# Questions put to a designed binder of EspC

The target is Excreted virulence factor EspC (Type VII ESX diderm) from Cellulomonas sp. SLBN-39.

Target sequence: MVSTPSTHPPDSSEAFERLLEDRGRALDAAGDTDGAGGLSSVRGLIWYAKGHEGVISATRAYTFASHRAEAYEQEADLYAHAGDVAREQVARRAAAAIRDVMAEGLGG

Starting binder sequence: NKKISEKERQAIIMIIKLMISRLKEILLVLEVILDIYEKQGASPEKIEKVKNQIKETKEKIKKLEELLEEVKS

Predicted structure:
Amino acid sequence: MVSTPSTHPPDSSEAFERLLEDRGRALDAAGDTDGAGGLSSVRGLIWYAKGHEGVISATRAYTFASHRAEAYEQEADLYAHAGDVAREQVARRAAAAIRDVMAEGLGG
Amino acid sequence: NKKISEKERQAIIMIIKLMISRLKEILLVLEVILDIYEKQGASPEKIEKVKNQIKETKEKIKKLEELLEEVKS
């Protein structure tokens, strides 16, 4: 059952969560499962952090996304150093997807 | 013997940085959990456990930051 998208103050993570979901579905449909996976991992982190409370701030959600993107980028750098281009590209697409959605959410 | 190449040294630096990044992510999550527990009035035992996890995570980060500086020389 789809609940109302509602109603929380502008500073809640709900709008960002919806954007992550929408763009994840679009990436998956376009065949970019690596980008979709990156967005899904951020959604999972947000979901885990708010499990008992049900609401976290948009600021905290963007911080989680930023840290996750940075981790993917560091992982990609390690794979590039090791010459593992396939795994490097998986991590870079995941990070790029996260950063694109963050930019979209902040820019409006 | 423990002679390492510059390429191996750079890989070690990258690994340590990644470990620090993952621990910092864990620390952010633990701090949210603690905030929630304190606001909900969770048991002193649960609060103390999370506080100890935060302390341990900070200590791990500090040790890795020291190791990183040593490897970077």

Structures and binding effects here are both computed by models, and neither should be taken as a laboratory finding.

## 1. L18R + Q40K

The first parent is the starting design. On the binder's first helix, L18R replaces an oily side chain with a long, positive one, and Q40K turns a neutral polar residue into a positive one. How does the pair fare?

Result: Computed binding goes down by a wide margin, and the parent stays. In the parent, L18 rests against the target's E75, while Q40 only grazes E53. With both substitutions, the model no longer places the binder with confidence, so there are no new contacts to read. Arginine's opposite charge to E75 might have been expected to help, so the contacts leave this loss unexplained, and the two changes cannot be separated.

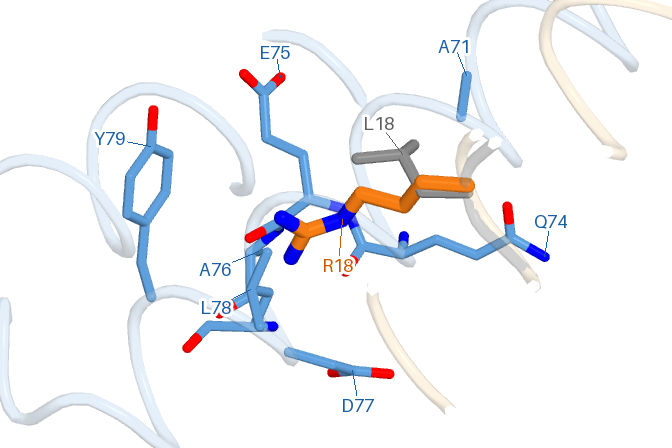
Close-up of L18R laid onto the parent's pose, with the old side chain in gray, the new one in orange and target residues, among them A71, Q74, E75 and L78, in blue. Dashes in these pictures mark polar contacts in a single prediction; the discussion ignores those that don't recur across predictions.

## 2. K7Q + K17T + L28S + V29M

Four substitutions now fall along helix 1 of the binder. Two lysines lose their charge, L28 becomes a small polar serine, and V29 becomes a longer methionine. Can the helix take all four?

Result: The set is predicted to be strongly harmful, and the parent is kept. Before the change, K7 lies against H81 and its backbone hydrogen-bonds to that residue; K17 makes slight contact with Q74; L28 sits on F64 and H67; V29 sits on L45, Y48 and F64. Afterwards the binding pose is too uncertain to interpret. Serine's small, polar side chain is probably a poor stand-in for leucine beside F64, though any of the four could be at fault.

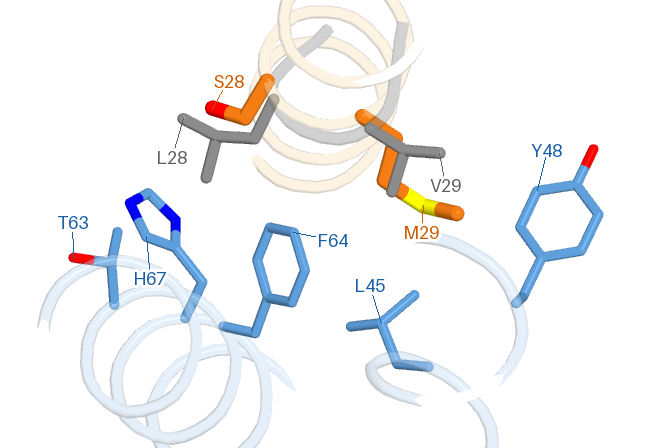
Close-up of L28S and V29M laid onto the parent's pose, with target residues L45, Y48, T63, F64 and H67.

## 3. I33T

I33 lies further along the same binder helix. I33T trades an oily side chain for a smaller one with a hydroxyl group. Does a little polarity suit this spot?

Result: The variant scores below the parent, which is retained. I33 had only a light touch on the target's Y48, and the threonine version gives no dependable pose. Threonine is polar but short, so it may offer too little reach to make up for the lost oily surface.

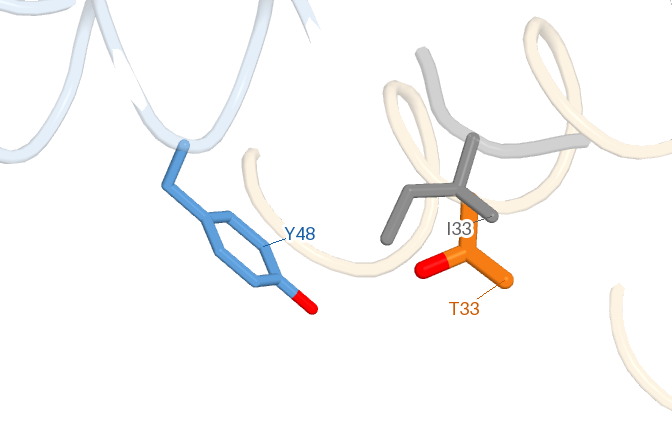
Close-up of I33T beside the target's Y48.

## 4. A11F

Near the start of helix 1, A11F puts a large aromatic ring where the binder had a single methyl group. Is there a use for it?

Result: By the score, this substitution is inferior, and alanine stays. A11 merely skims L78 and H81 in the parent, and no trustworthy contacts can be read for F11. The ring may be too bulky for this particular parent, but that is an inference rather than something the contacts show.

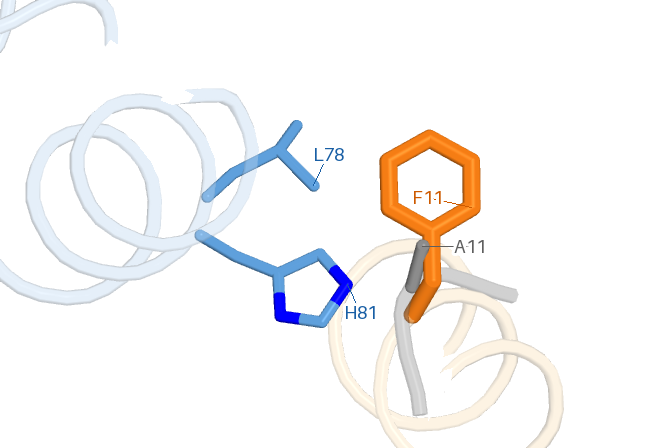
Close-up of A11F beside the target's L78 and H81.

## 5. L28Y

L28 returns, this time alone. L28Y gives the middle of the binder's helix 1 an aromatic ring with a hydroxyl. Would the target accept it in leucine's place?

Result: Much lower computed binding follows, so L28 remains. The leucine packs against F64 and H67, and the tyrosine variant has no reliably predicted pose. Tyrosine is larger and more polar than leucine, which may be more than this site can hold. Here the effect belongs to one substitution.

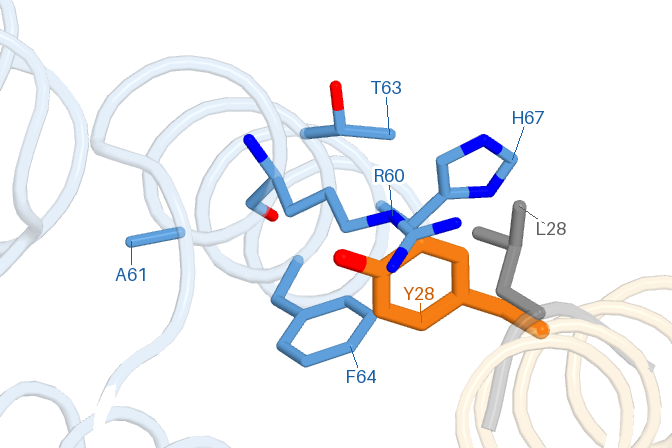
Close-up of L28Y laid onto the parent's pose, with target residues R60, A61, T63, F64 and H67.

## 6. E25Y

E25 is a negatively charged residue on helix 1 of the binder. E25Y swaps the charge for an aromatic ring. Is the charge worth more than the ring?

Result: The single change is predicted to be severely harmful, and the parent is unchanged. E25 forms a salt bridge with the target's R68 and also rests on L45. For Y25 the model offers no pose worth trusting. The likely reason is simple: tyrosine carries no negative charge to pair with R68.

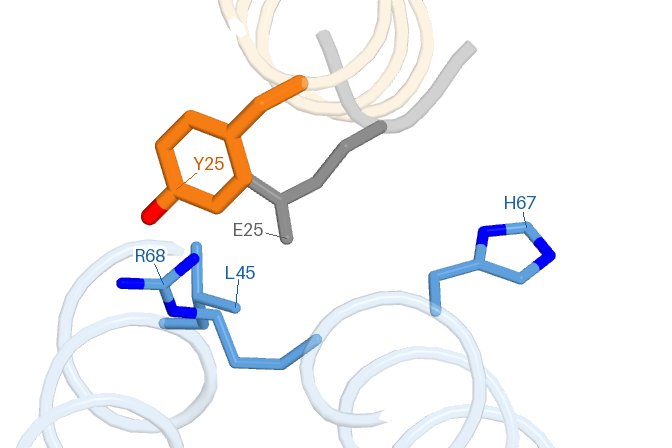
Close-up of E25Y beside the target's L45, H67 and R68.

## 7. I33K

Position 33 is tested again. I33K replaces isoleucine with a long, flexible, positively charged side chain. What becomes of it?

Result: Computed binding goes up, and K33 is carried forward in the new parent. Where I33 had only brushed Y48, the lysine side chain hydrogen-bonds to the backbone of Y48. Set beside the shorter threonine tried earlier, this suggests that reach matters here, and not polarity alone.

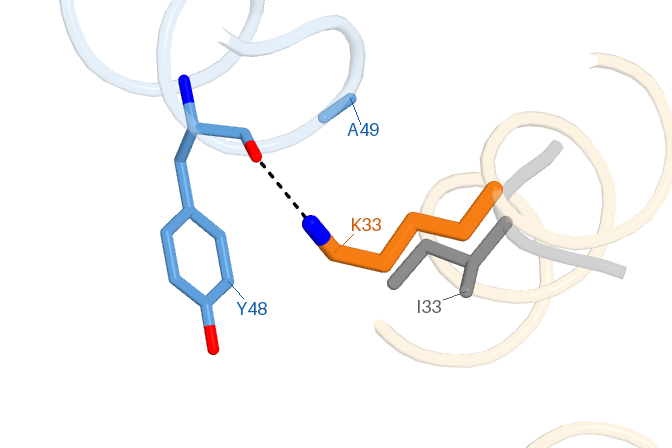
Close-up of I33K beside the target's Y48 and A49.

## 8. V32A + E48Q

With K33 in place, V32A trims an oily side chain on helix 1, and E48Q removes a negative charge from the binder's second helix. Does trimming cost anything?

Result: The pair is superior by the score, so A32 and Q48 both join the parent. On contacts alone this looks surprising. V32 touched A49, I56, R60 and F64, whereas A32 keeps only R60. Position 48 has no steady contact with the target before or after. Elsewhere, I36 gains packing on G54. Perhaps the smaller alanine relieves crowding, but the two changes were not tested apart.

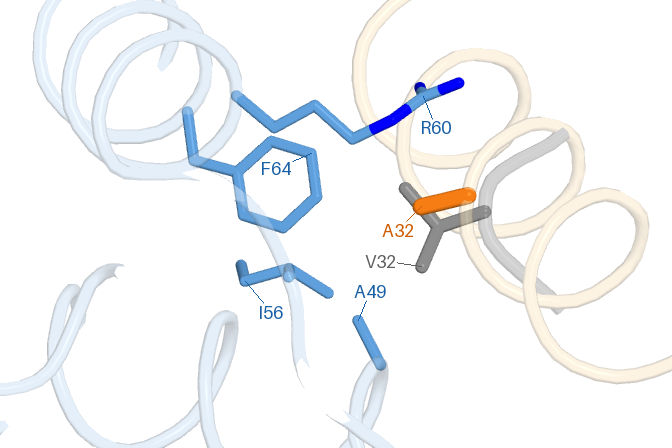
Close-up of V32A beside the target's A49, I56, R60 and F64.

## 9. E25N

The parent now carries K33, A32 and Q48. E25N keeps position 25 polar but removes its charge and shortens it. Is polarity enough?

Result: It is not, according to the model: the variant scores far below the parent, and E25 stays. The glutamate still pairs with R68 and packs on L45, while the asparagine version has no confidently placed interface. As with tyrosine, the missing negative charge is the probable cause.

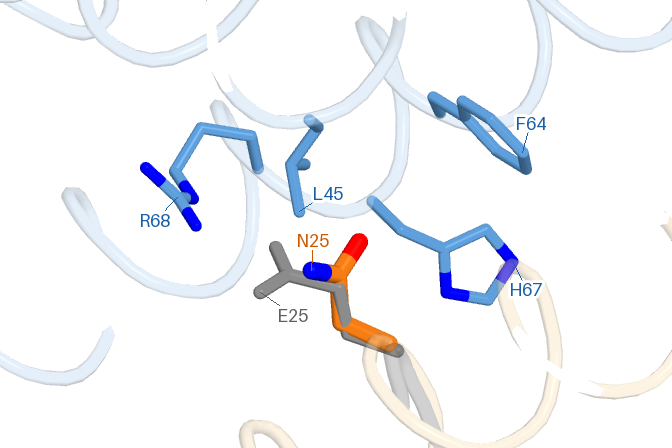
Close-up of E25N laid onto the parent's pose, with target residues L45, F64, H67 and R68.

## 10. K7T + L28F

K7T shortens a charged residue near the start of the binder, and L28F gives position 28 a purely oily ring. Does an aromatic work better here without a hydroxyl?

Result: The two together bring a large predicted loss, and the parent holds. K7 lies on H81, with its backbone hydrogen-bonded there, and L28 now contacts T63 as well as F64 and H67. None of this can be traced in the variant, whose pose is unclear. Phenylalanine's bulk may be the trouble, but K7T shares the blame.

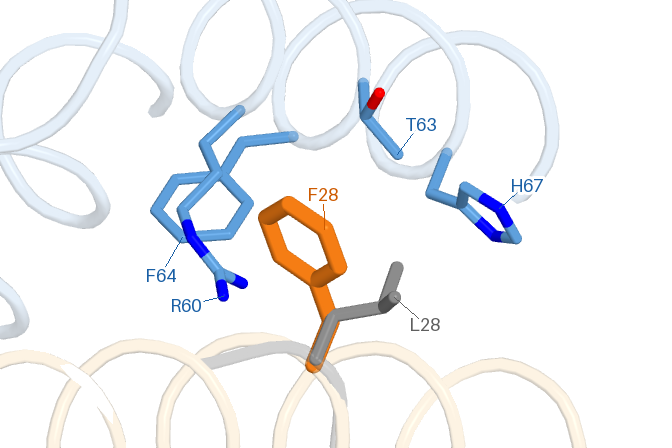
Close-up of L28F laid onto the parent's pose, with target residues R60, T63, F64 and H67.

## 11. M14L + L18M + V29L + A32M

All four substitutions bring in oily side chains on helix 1: M14L, L18M, V29L and A32M. If the chemistry stays oily, does the exact shape matter?

Result: Computed binding falls heavily, and nothing is carried forward. The parent has M14 on L78 and H81, L18 on A71 and E75, V29 on Y48, A49 and F64, and A32 on R60. The variant's placement is too doubtful to compare. Since oiliness is kept throughout, size and shape are the likelier suspects, with no single position singled out.

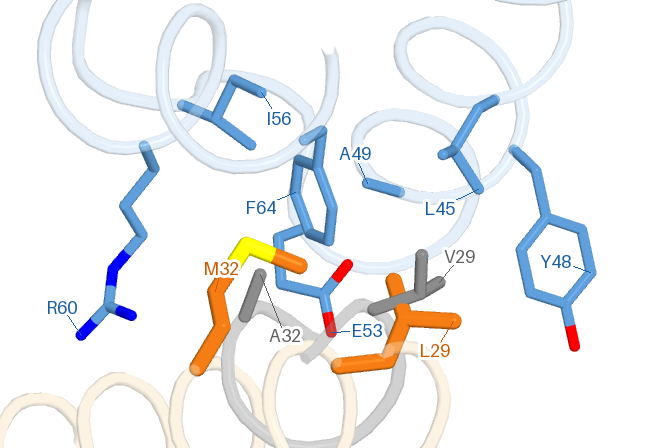
Close-up of V29L and A32M beside target residues including Y48, A49, R60 and F64.

## 12. L28M

L28M, on its own, exchanges a branched oily side chain for a straight, flexible one of similar size. Is that close enough?

Result: Even this mild-looking swap is predicted to be very harmful, and leucine is kept. L28 packs on T63, F64 and H67; M28 yields no settled pose. The contacts do not explain so large a drop. Methionine's greater flexibility is one possible reason.

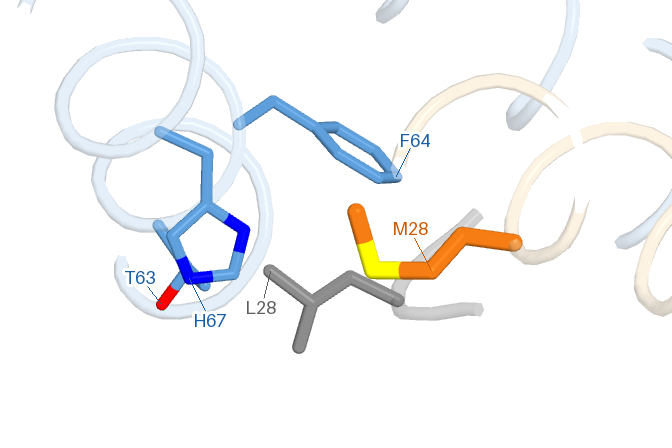
Close-up of L28M beside the target's T63, F64 and H67.

## 13. L18Q + D35N

L18Q makes an oily position polar, and D35N removes a negative charge near the end of helix 1. What do the two do together?

Result: The double variant is far inferior by the score, leaving the parent as it was. L18 had contacts with A71 and E75, and D35 a salt bridge with R60. The new pose cannot be relied on. Asparagine has no charge to hold that salt bridge, which may account for part of the loss; how much is due to L18Q is unknown.

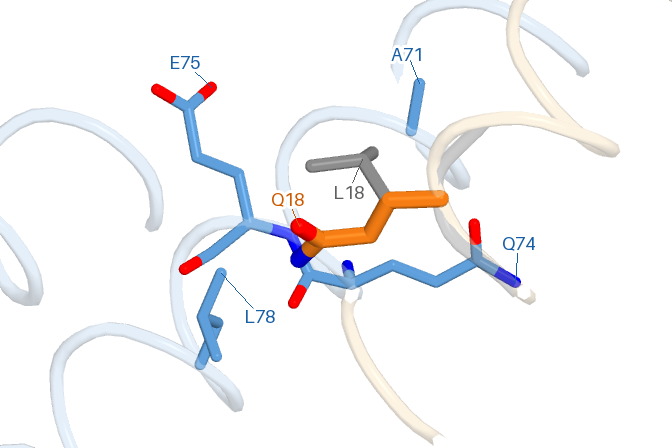
Close-up of L18Q laid onto the parent's pose, with target residues A71, Q74, E75 and L78.

## 14. M14A + L18V

Both substitutions shorten oily side chains on the binder's helix 1: M14A strongly, L18V modestly. Does the interface tolerate less bulk?

Result: Predicted binding is worse, and M14 and L18 remain. This time the new contacts can be read. A14 keeps L78 but loses H81. V18 meets Q74, E75 and L78, but no longer A71. Elsewhere, K7 loses its packing on H81, and S21 loses its hydrogen bond to Q74. Smaller side chains probably fill this surface less well, though the pair was tested only jointly.

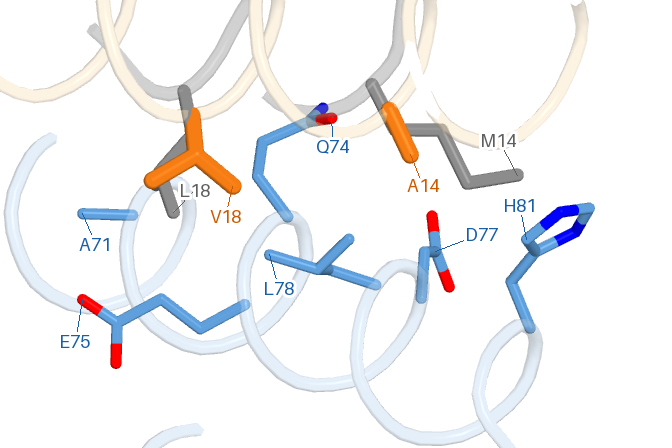
Close-up of M14A and L18V beside target residues including A71, E75, L78 and H81.

## 15. Q10F + I15A + R22H + A32E

Helix 1 takes four mixed substitutions: a new ring at position 10, less bulk at 15, histidine for arginine at 22, and a negative charge at 32. Do they add up to a gain?

Result: They are predicted to do great harm, so the parent stands. Q10 and R22 make only marginal contact, with H81 and E75 respectively, while I15 packs on L78 and A32 on R60. The variant has no pose firm enough to examine. Glutamate's charge is opposite to that of R60, so attraction might have been expected; the contacts do not say why the set fails.

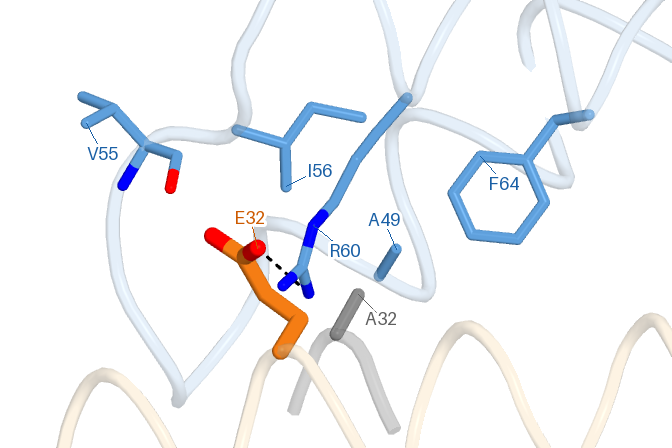
Close-up of A32E beside target residues including A49, I56, R60 and F64.

## 16. L18Q + L28A

L18Q comes back, now joined by L28A, which cuts leucine down to a methyl group. Can the helix spare both leucines?

Result: A steep fall in computed binding says no, and both leucines stay. L18 covers A71 and E75, and L28 covers T63, F64 and H67. No reliable contacts replace them. Losing oily surface at two places is a reasonable explanation, without dividing the blame.

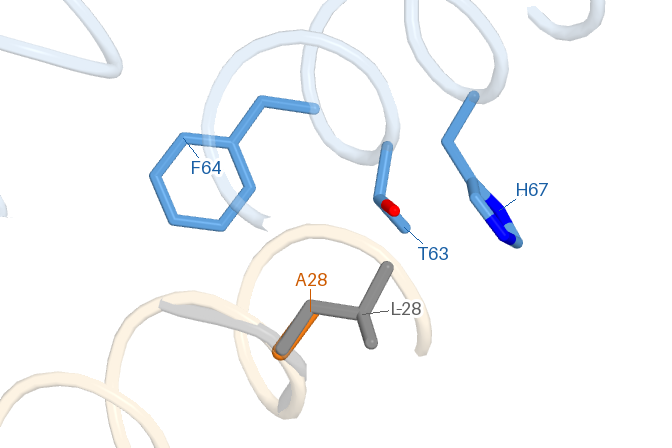
Close-up of L28A laid onto the parent's pose, with target residues T63, F64 and H67.

## 17. V29Q

V29Q, alone, puts a longer polar side chain at an oily position on the binder's helix 1. Is it welcome?

Result: The variant scores far below the parent, and V29 is retained. Valine lies against Y48, A49 and F64, whereas Q29 leaves the model without a convincing pose. A polar amide is probably a poor match for the oily parts of A49 and F64.

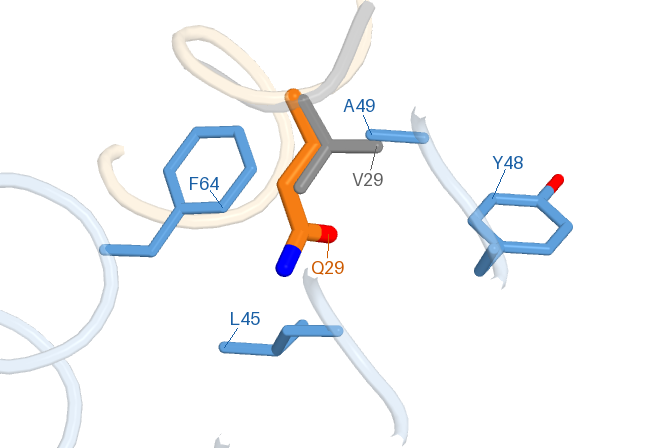
Close-up of V29Q laid onto the parent's pose, with target residues L45, Y48, A49 and F64.

## 18. R22Y + E25Y + V29Y + I36G

Three tyrosines enter helix 1 at positions 22, 25 and 29, and I36G strips a side chain away entirely. What does so much aromatic surface do?

Result: The combination is predicted to be deeply harmful and is dropped. In the parent, R22 scarcely meets E75, E25 pairs with R68 and packs on L45, V29 contacts Y48, A49 and F64, and I36 packs on G54. The variant's arrangement is unresolved. Loss of the charge at position 25 is a likely contributor, as it was when E25Y stood alone, but the other three remain untested by this result.

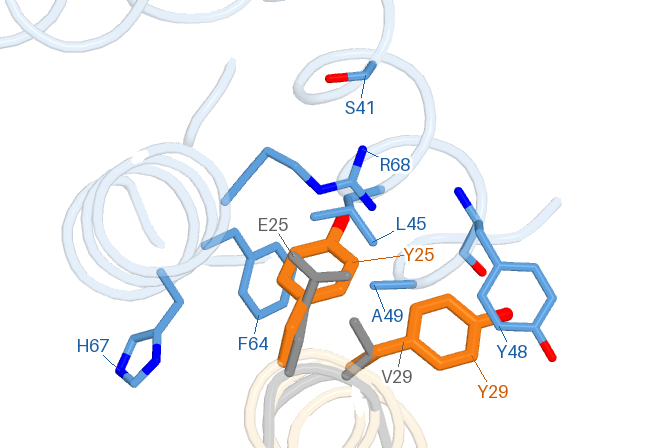
Close-up of E25Y and V29Y laid onto the parent's pose, with target residues including L45, Y48, F64 and R68.

## 19. A11F + I15K + R22Y + D35E

A11F and R22Y reappear in new company. I15K adds a positive charge, and D35E lengthens a negative side chain while keeping its charge. How does this set compare?

Result: Computed binding goes up, and all four substitutions enter the parent. F11 now packs on L78 and H81, K15 keeps its contact with L78, and E35 keeps the salt bridge with R60. Y22 packs on A71 and hydrogen-bonds to E75, and M14 gains contact with D77. Added aromatic surface is a plausible source of the gain. Still, A11F alone lost in an earlier parent, so the credit belongs to the set.

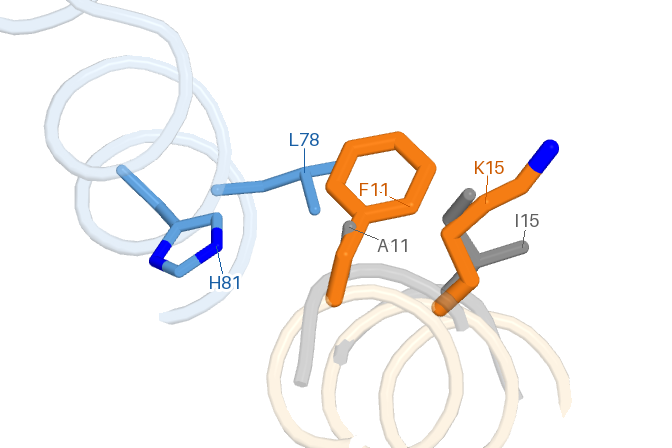
Close-up of A11F and I15K beside the target's L78 and H81.

## The best design

The parent after this round is the overall best, predicted to be far better than the start. It carries A11F, I15K, R22Y, V32A, I33K, D35E and E48Q.

Final binder sequence: NKKISEKERQFIIMKIKLMISYLKEILLVLEAKLEIYEKQGASPEKIQKVKNQIKETKEKIKKLEELLEEVKS

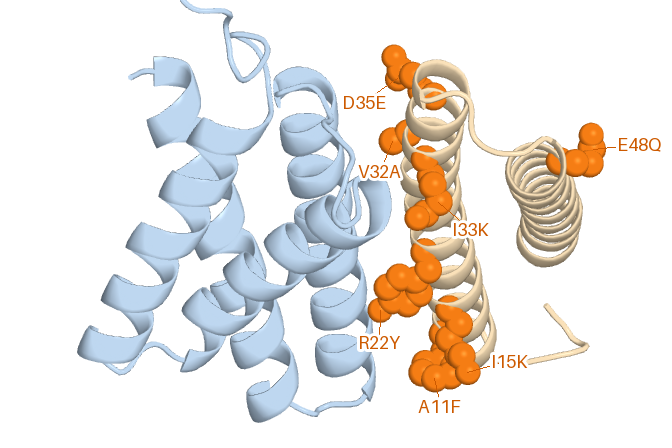
The whole final complex, with the target in pale blue, the binder in pale orange, and the side chains that differ from the start as orange spheres.

## What this target wants from a binder

The predictions favor one binder helix carrying the interface, with oily contacts along it and charges at a few set places. The clearest lessons come from substitutions tested alone. Position 28 favors leucine, against F64 and H67: tyrosine and methionine each fail there, and serine, phenylalanine and alanine fail in combinations. Position 29 favors valine; glutamine fails alone, and methionine, leucine and tyrosine fail in company. Position 25 favors glutamate, whose negative charge pairs with R68. Position 33 favors lysine, which reaches the backbone of Y48, over isoleucine or threonine.

Other lessons are less certain because edits came together. Leucine at 18 and methionine at 14 outlast every replacement tried, none of them tested alone. A negative charge at 35 looks useful opposite R60, with either aspartate or glutamate able to make the salt bridge. Alanine at 32 appears in a winning pair, while methionine and glutamate there appear only in losing sets. Phenylalanine at 11, lysine at 15 and tyrosine at 22 succeed as part of one set, and phenylalanine at 11 depends on its surroundings.

What the predictions advise against is removing the charge at 25, changing the leucine at 28, or putting a polar side chain at 29. They also suggest caution with large changes made at several contact positions at once, which usually lose and seldom reveal why.